A tryptophan on a helix of the target, a bacterial STAS/SEC14 domain-containing protein, was the most distinctive residue of this binding site. Beside it stretched a leucine-rich surface with a few lysines and glutamates. The binder was a three-helix miniprotein of 70 residues. All structures and outcomes described here were predicted computationally, and none was checked by experiment.

Target sequence: MLTVKRIGENRLDIALQGKLDAMQMRTALDELVMQSAGIEHGLMLYDIVSFHLPSLSAIGVELSRLPAMLKLVKQFDRVAVLTDKQWIKTVSELEGALFPGLTIKAFERHQQDQAEAWLVG

Starting binder, the first reference: SRDERERKRKFRNIARRRREGLEQEALENDDESEEEQQEDIRQLRADYAEFVGATLASDDADELIDELEQ

Modelled complex:
């Protein structure tokens, strides 16, 4: 399950829990676009509560949506990622480095308070 | 241009690292046999190769690179 919540004018909180199939990925990405509407200089908390390999069809959906995701990331200044998976930390921070004006910083899941402080800081 | 080639190189590197991470997760999936794990890896490689190739070969790659330069 992937949930998206808009917090005020410029913040999204996202939580990933368990394995996604293609329908769940499509629904989650559509919701992300809708909840991002109108955000400028956004802040995002992305909490990977538990990671499981998505279905192959869900990965295909994610790959097909990347052009829209690349437009969306320009709306945000900072993304904090909570995860205990080292490869996700590395990839997320590299993805942020592709975009001027965006910083993605990864935190371990027990460091949520530190991630919150960095997002608003 | 040089900036364009560098951004394409960064895109390839990130896509490769994402794929490798997913391959590691597939290998660590104890609910699957070794044969099923290898099939997942084969499919991941095919899907990512197609995605990267199509993205870098299309007119959309030029638009993507322009957005990254902004």
């Amino acid at each position: 399950m992937l949930t998206v919540k808009r917090i005020g004018e410029n913040r999204l909180d996202i939580a990933l829990q368990g394995k996604l199939d293609a329908m769940q990925m499509r629904t989650a990405l559509d919701e992300l676009v809708m909840q991002s509407a109108g955000i400028e200089h956004g802040l995002m908390l992305y909490d990977i509560v538990s990671f499981h390999l998505p279905s192959l069809s869900a990965i295909g959906v994610e790959l097909s949506r990347l052009p829209a995701m690349l437009k969306l990331v320009k709306q945000f200044d900072r993304v904090a990622v909570l995860t205990d998976k080292q490869w996700i930390k590395t990839v997320s921070e590299l993805e942020g480095a592709l975009f001027p004006g965006l910083t993605i910083k990864a935190f371990e899941r027990h460091q949520q308070d530190q991630a919150e402080a960095w997002l608003v800081g | 241009s040089r900036d364009e080639r560098e951004r394409k190189r960064k895109f390839r590197n990130i896509a490769r690292r994402r794929r490798e991470g997913l391959e590691q997760e597939a290998l660590e999936n104890d609910d699957e046999s070794e044969e099923e794990q290898q099939e997942d890896i084969r499919q991941l490689r095919a899907d990512y190769a197609e995605f990267v190739g199509a993205t870098l070969a299309s007119d959309d790659a030029d638009e993507l690179i322009d957005e990254l330069e902004q």

The first mutant was R17N+E25N+Y48F. Binder R17 lay against target L94 and binder Y48 against target L63, while E25 touched the target's F51 and L53, formed a salt bridge with its K85 and hydrogen-bonded to its tryptophan, W87. The mutant came out far behind in the prediction. It could not be placed reliably on the target. Short, neutral asparagine may have forfeited the polar interactions of E25, but that replacement was not isolated.

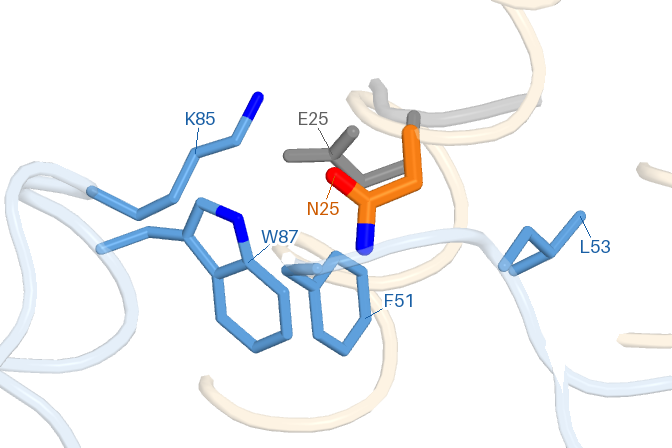
E25N laid onto the reference pose near target K85 and W87, with the old side chain gray, the new one orange and target residues blue. Only one of the repeated predictions is pictured each time, with dashes for its possible hydrogen bonds; the text goes by what most predictions agree on, which may be fewer bonds.

D40Y replaced a helix 2 aspartate that only grazed target L53 and L56. It was predicted to be beneficial and became the reference. The tyrosine rested on both leucines and hydrogen-bonded to the backbone of target P54, although binder E25 lost target L53 and binder L44 lost target L56. A ring probably suited this nonpolar patch better than a carboxylate.

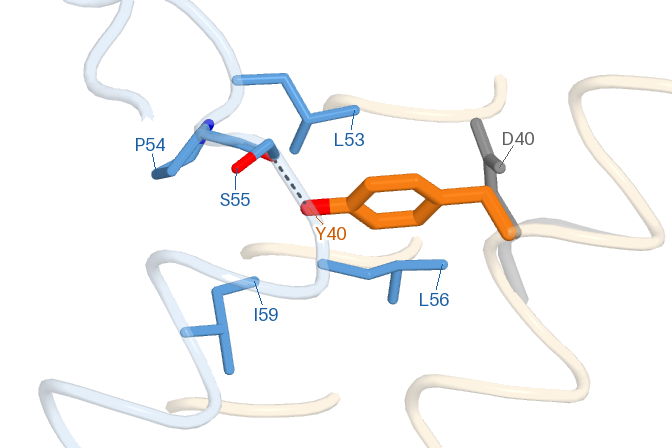
D40Y beside target L53, P54 and L56.

The binder's F51, which contacted target L63 and L66 from helix 2, was changed in F51P. This mutant fell behind in the prediction. Proline kept only L63, while binder F11 gained target L70. Lacking an amide hydrogen, proline may have disturbed the helix.

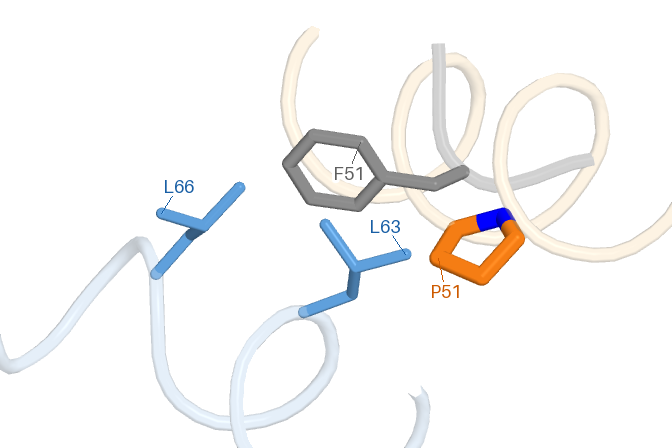
F51P beside target L63 and L66.

R17Y+A26D altered helix 1, where R17 met target L94 and A26 brushed target L53. The pair was predicted to be strongly deleterious. Tyrosine retained L94, aspartate pressed against L53, and binder L64 lost target L70. Placing a charge against leucine was one plausible cost.

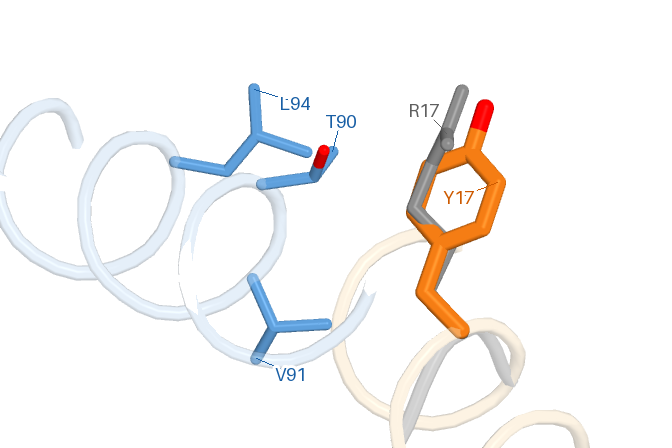
R17Y near target V91 and L94.

L22Y+E25L+Y48I replaced the leucine lying on target L53 and W87, the glutamate paired with target K85 and W87, and the tyrosine on target L63. The prediction put it far behind. Binder Y22 reached target F51, P54, I59 and W87, but L25 made only nonpolar contacts and I48 scarcely reached L63. The lost salt bridge and hydrogen bond may have contributed.

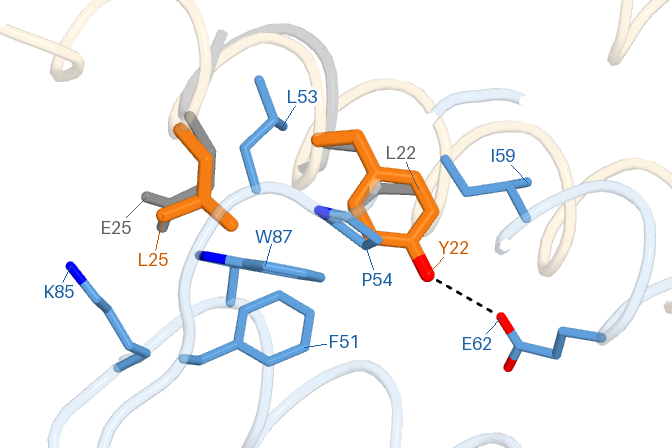
L22Y+E25L among target F51, L53, K85 and W87.

In R18V+A26L, the original arginine formed salt bridges with target E62 and E95 and touched V91, while the alanine skimmed target L53. The mutant was predicted to be deleterious. Valine kept only V91, and leucine settled on L53. The added packing apparently could not repay the missing charge pairs.

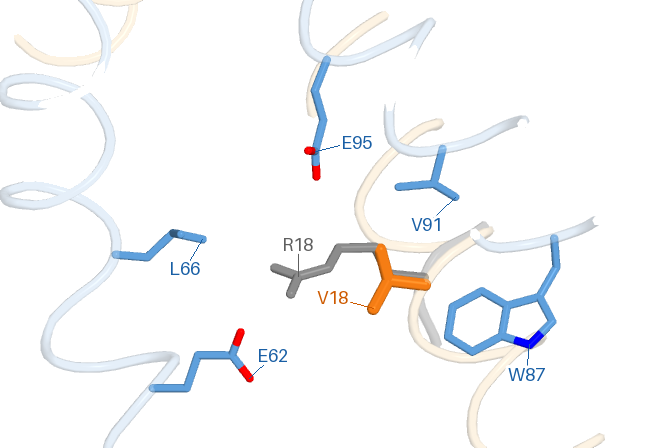
R18V near target E62, V91 and E95.

A26M+Y40W+E63W spanned all three helices. A26 sat at the edge of target L53, Y40 covered target L53 and L56, and E63 paired with target K71. The predicted effect was neutral. Methionine contacted L53, binder W40 added target I59 but lost the backbone hydrogen bond, and binder W63 traded the salt bridge for packing against target P67 and K71. Gains and losses may have cancelled.

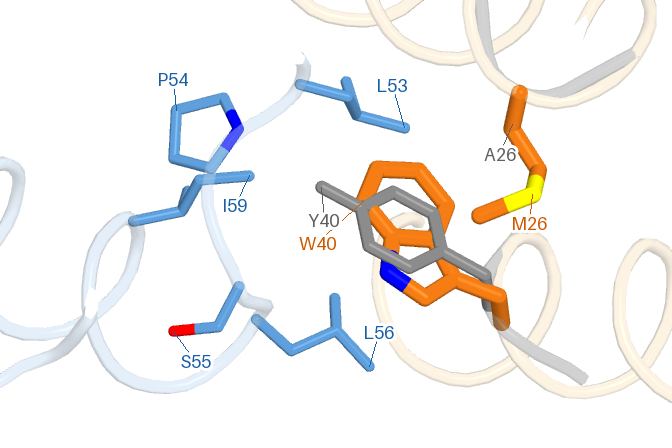
Y40W+A26M beside target L53, L56 and I59.

Y40F removed only the hydroxyl that bonded to the backbone of target P54. It came out level with the reference in the prediction, and tyrosine was retained. Phenylalanine still covered target L53 and L56, suggesting that the ring mattered more than the hydrogen bond.

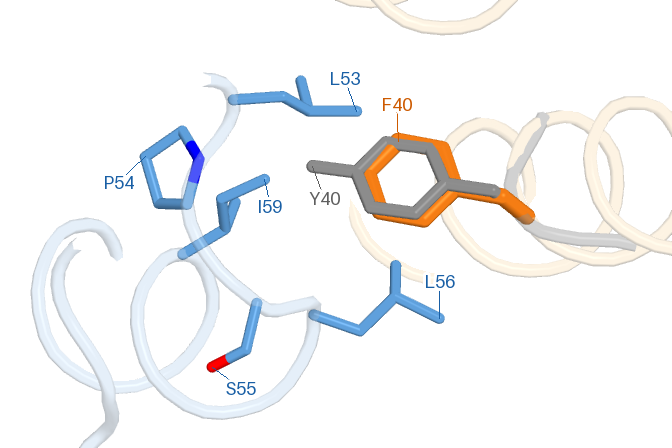
Y40F beside target L53, P54 and L56.

R17I+Y40L+L64A changed residues that touched, respectively, target L94, target L53 and L56, and target L70. It came out behind in the prediction. Isoleucine shifted to target V91, leucine kept L53 and L56 without the hydrogen bond, and alanine hardly reached L70, which binder L68 now touched. Losing the ring at position 40 or the bulk at 64 could have contributed.

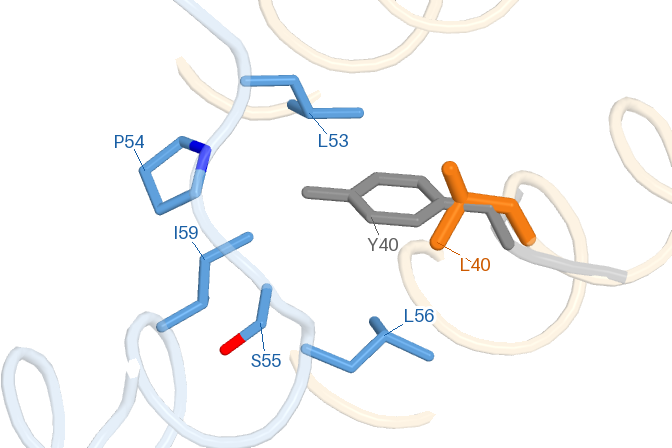
Y40L beside target L53 and L56.

G21Y added a side chain where helix 1 passed target W87 with only faint contact. This replacement was predicted to be strongly deleterious. Tyrosine met target W87 and V91, but binder E25 no longer packed against target K85. Glycine probably left the room that the helix needed to sit close to the tryptophan.

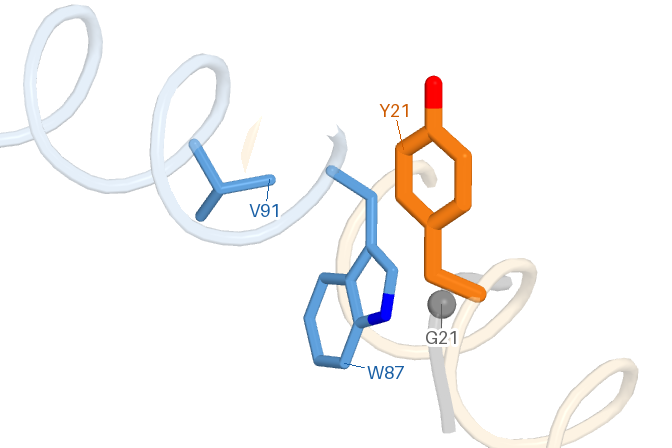
G21Y near target W87 and V91.

On helix 3, L68F enlarged a residue lying against target L98 and F99. It was predicted to be neutral and was not kept. Phenylalanine had the same partners, so the extra bulk seemed to add little.

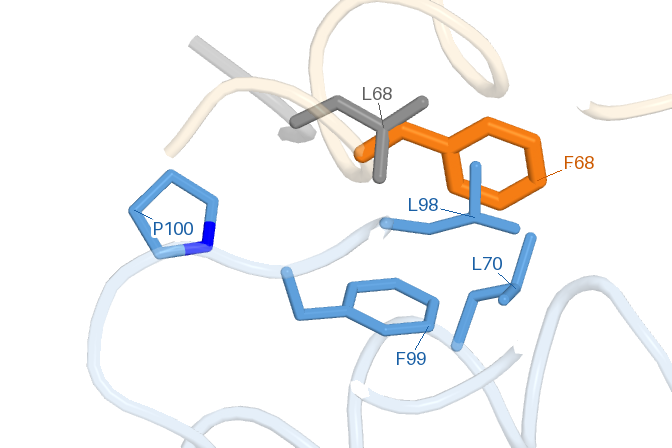
L68F near target L98 and F99.

F51V again replaced the binder ring that touched target L63 and L66. The prediction showed essentially no change, and the reference stood. Valine kept L63, and binder F11 picked up L66. Since valine gave up the same contact as proline, the earlier penalty more likely arose from the backbone.

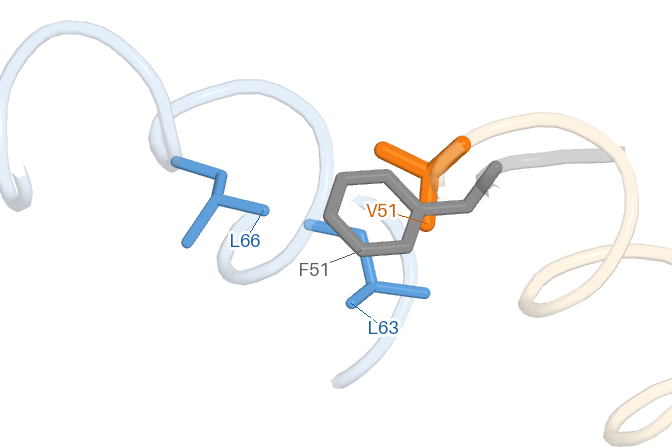
F51V beside target L63 and L66.

G21L+L64W+Q70V replaced the glycine near target W87, the leucine on target L70 and the terminal glutamine, which grazed target P100. It finished far behind in the prediction. No trustworthy bound arrangement emerged, so contacts could not explain the result, though crowding at position 21 would agree with G21Y.

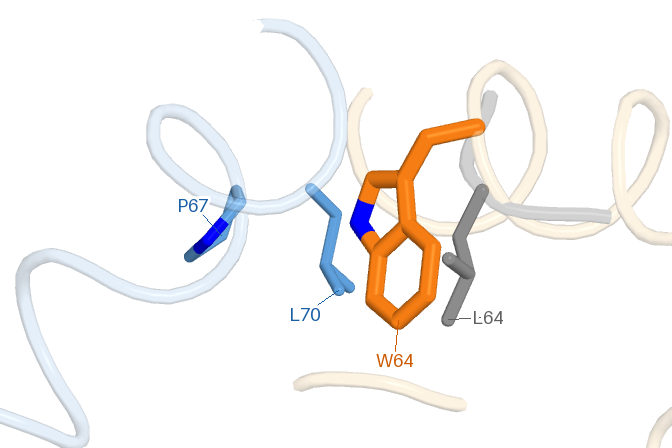
L64W near target P67 and L70.

In R7W+F51K, the helix 1 arginine had no consistent target contact, and the phenylalanine lay on target L63 and L66. The mutant came out far ahead in the prediction and became the reference. Binder W7 packed against target L98 and F99 and hydrogen-bonded to the L98 backbone, while lysine kept L63. Binder F11 gained target L98 and binder T55 gained target L66 and P67, whereas binder K10, L64 and L68 lost their packing on target L98, L70 and F99, respectively. A new tryptophan anchor was a plausible cause, but neither replacement was tried alone.

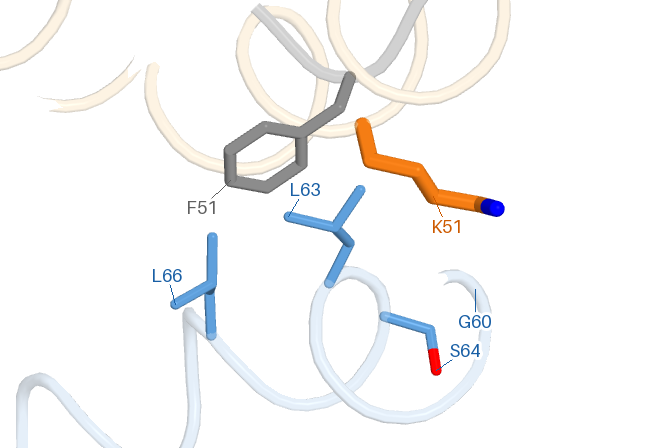
F51K near target L63, S64 and L66.

K10S+L22G+L44V shortened a lysine that brushed target L98, a leucine on target L53 and W87, and a leucine on target I59. It was predicted to be strongly deleterious. Its position on the target was uncertain. Glycine at 22 might have both removed packing and loosened helix 1, although the other replacements could have shared the blame.

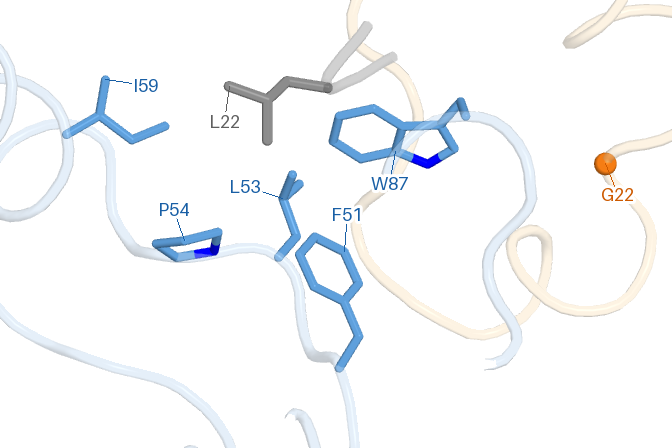
L22G laid onto the reference pose near target L53 and W87.

In R17L+D47I+T55Y, the arginine had contacted target L94, the aspartate had skimmed target L56, I59, G60 and L63, and the threonine had met target P67 and L66. The combination was predicted to be beneficial and became the reference. Leucine only grazed target V91 and L94, isoleucine rested on L56, and tyrosine added target L70 to the threonine's partners. Binder F11 gained target L66 and L70 and binder Y48 gained target I59, while some contacts lapsed, including that of binder W7 with target F99. Fuller nonpolar coverage by helix 2 probably helped, though the individual contributions remained unresolved.

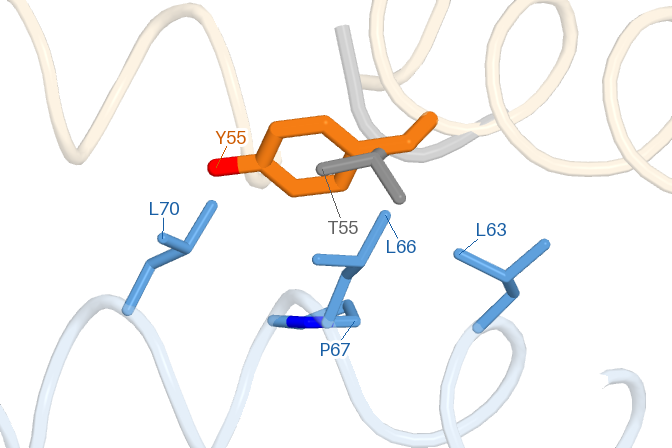
T55Y beside target L66, P67 and L70.

This last reference, carrying R7W+R17L+D40Y+D47I+F51K+T55Y, was the best design of the series and stood far ahead of the start in the prediction.

Final sequence: SRDEREWKRKFRNIARLRREGLEQEALENDDESEEEQQEYIRQLRAIYAEKVGAYLASDDADELIDELEQ

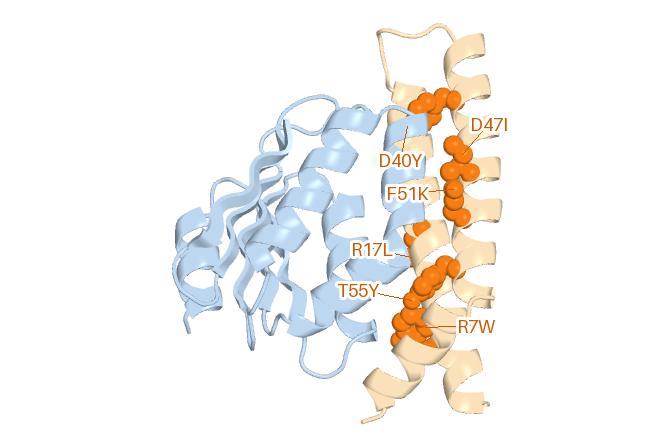
The final complex, with the target pale blue, the binder pale orange and side chains that differ from the start as orange spheres.

Overall, the predictions favored broad nonpolar coverage of the target's leucines. The clearest case was an aromatic ring at binder position 40 over target L53 and L56, with the hydroxyl optional. Binder W7 on target L98, I47 on target L56 and Y55 on target L66, P67 and L70 were favored as parts of combinations. The best design also kept binder I14, L22, Y48 and L64 for packing, along with the charge pairs of binder R18 with target E95 and binder E25 with target K85. Position 51 accepted valine or, alongside W7, lysine, and position 68 accepted leucine or phenylalanine.

The predictions disfavored proline at binder position 51 and bulk at position 21, where glycine seemed to leave room for target W87. On the weaker evidence of combined replacements, they also disfavored aspartate at 26, replacing L22, and removing the charges at 18 and 25.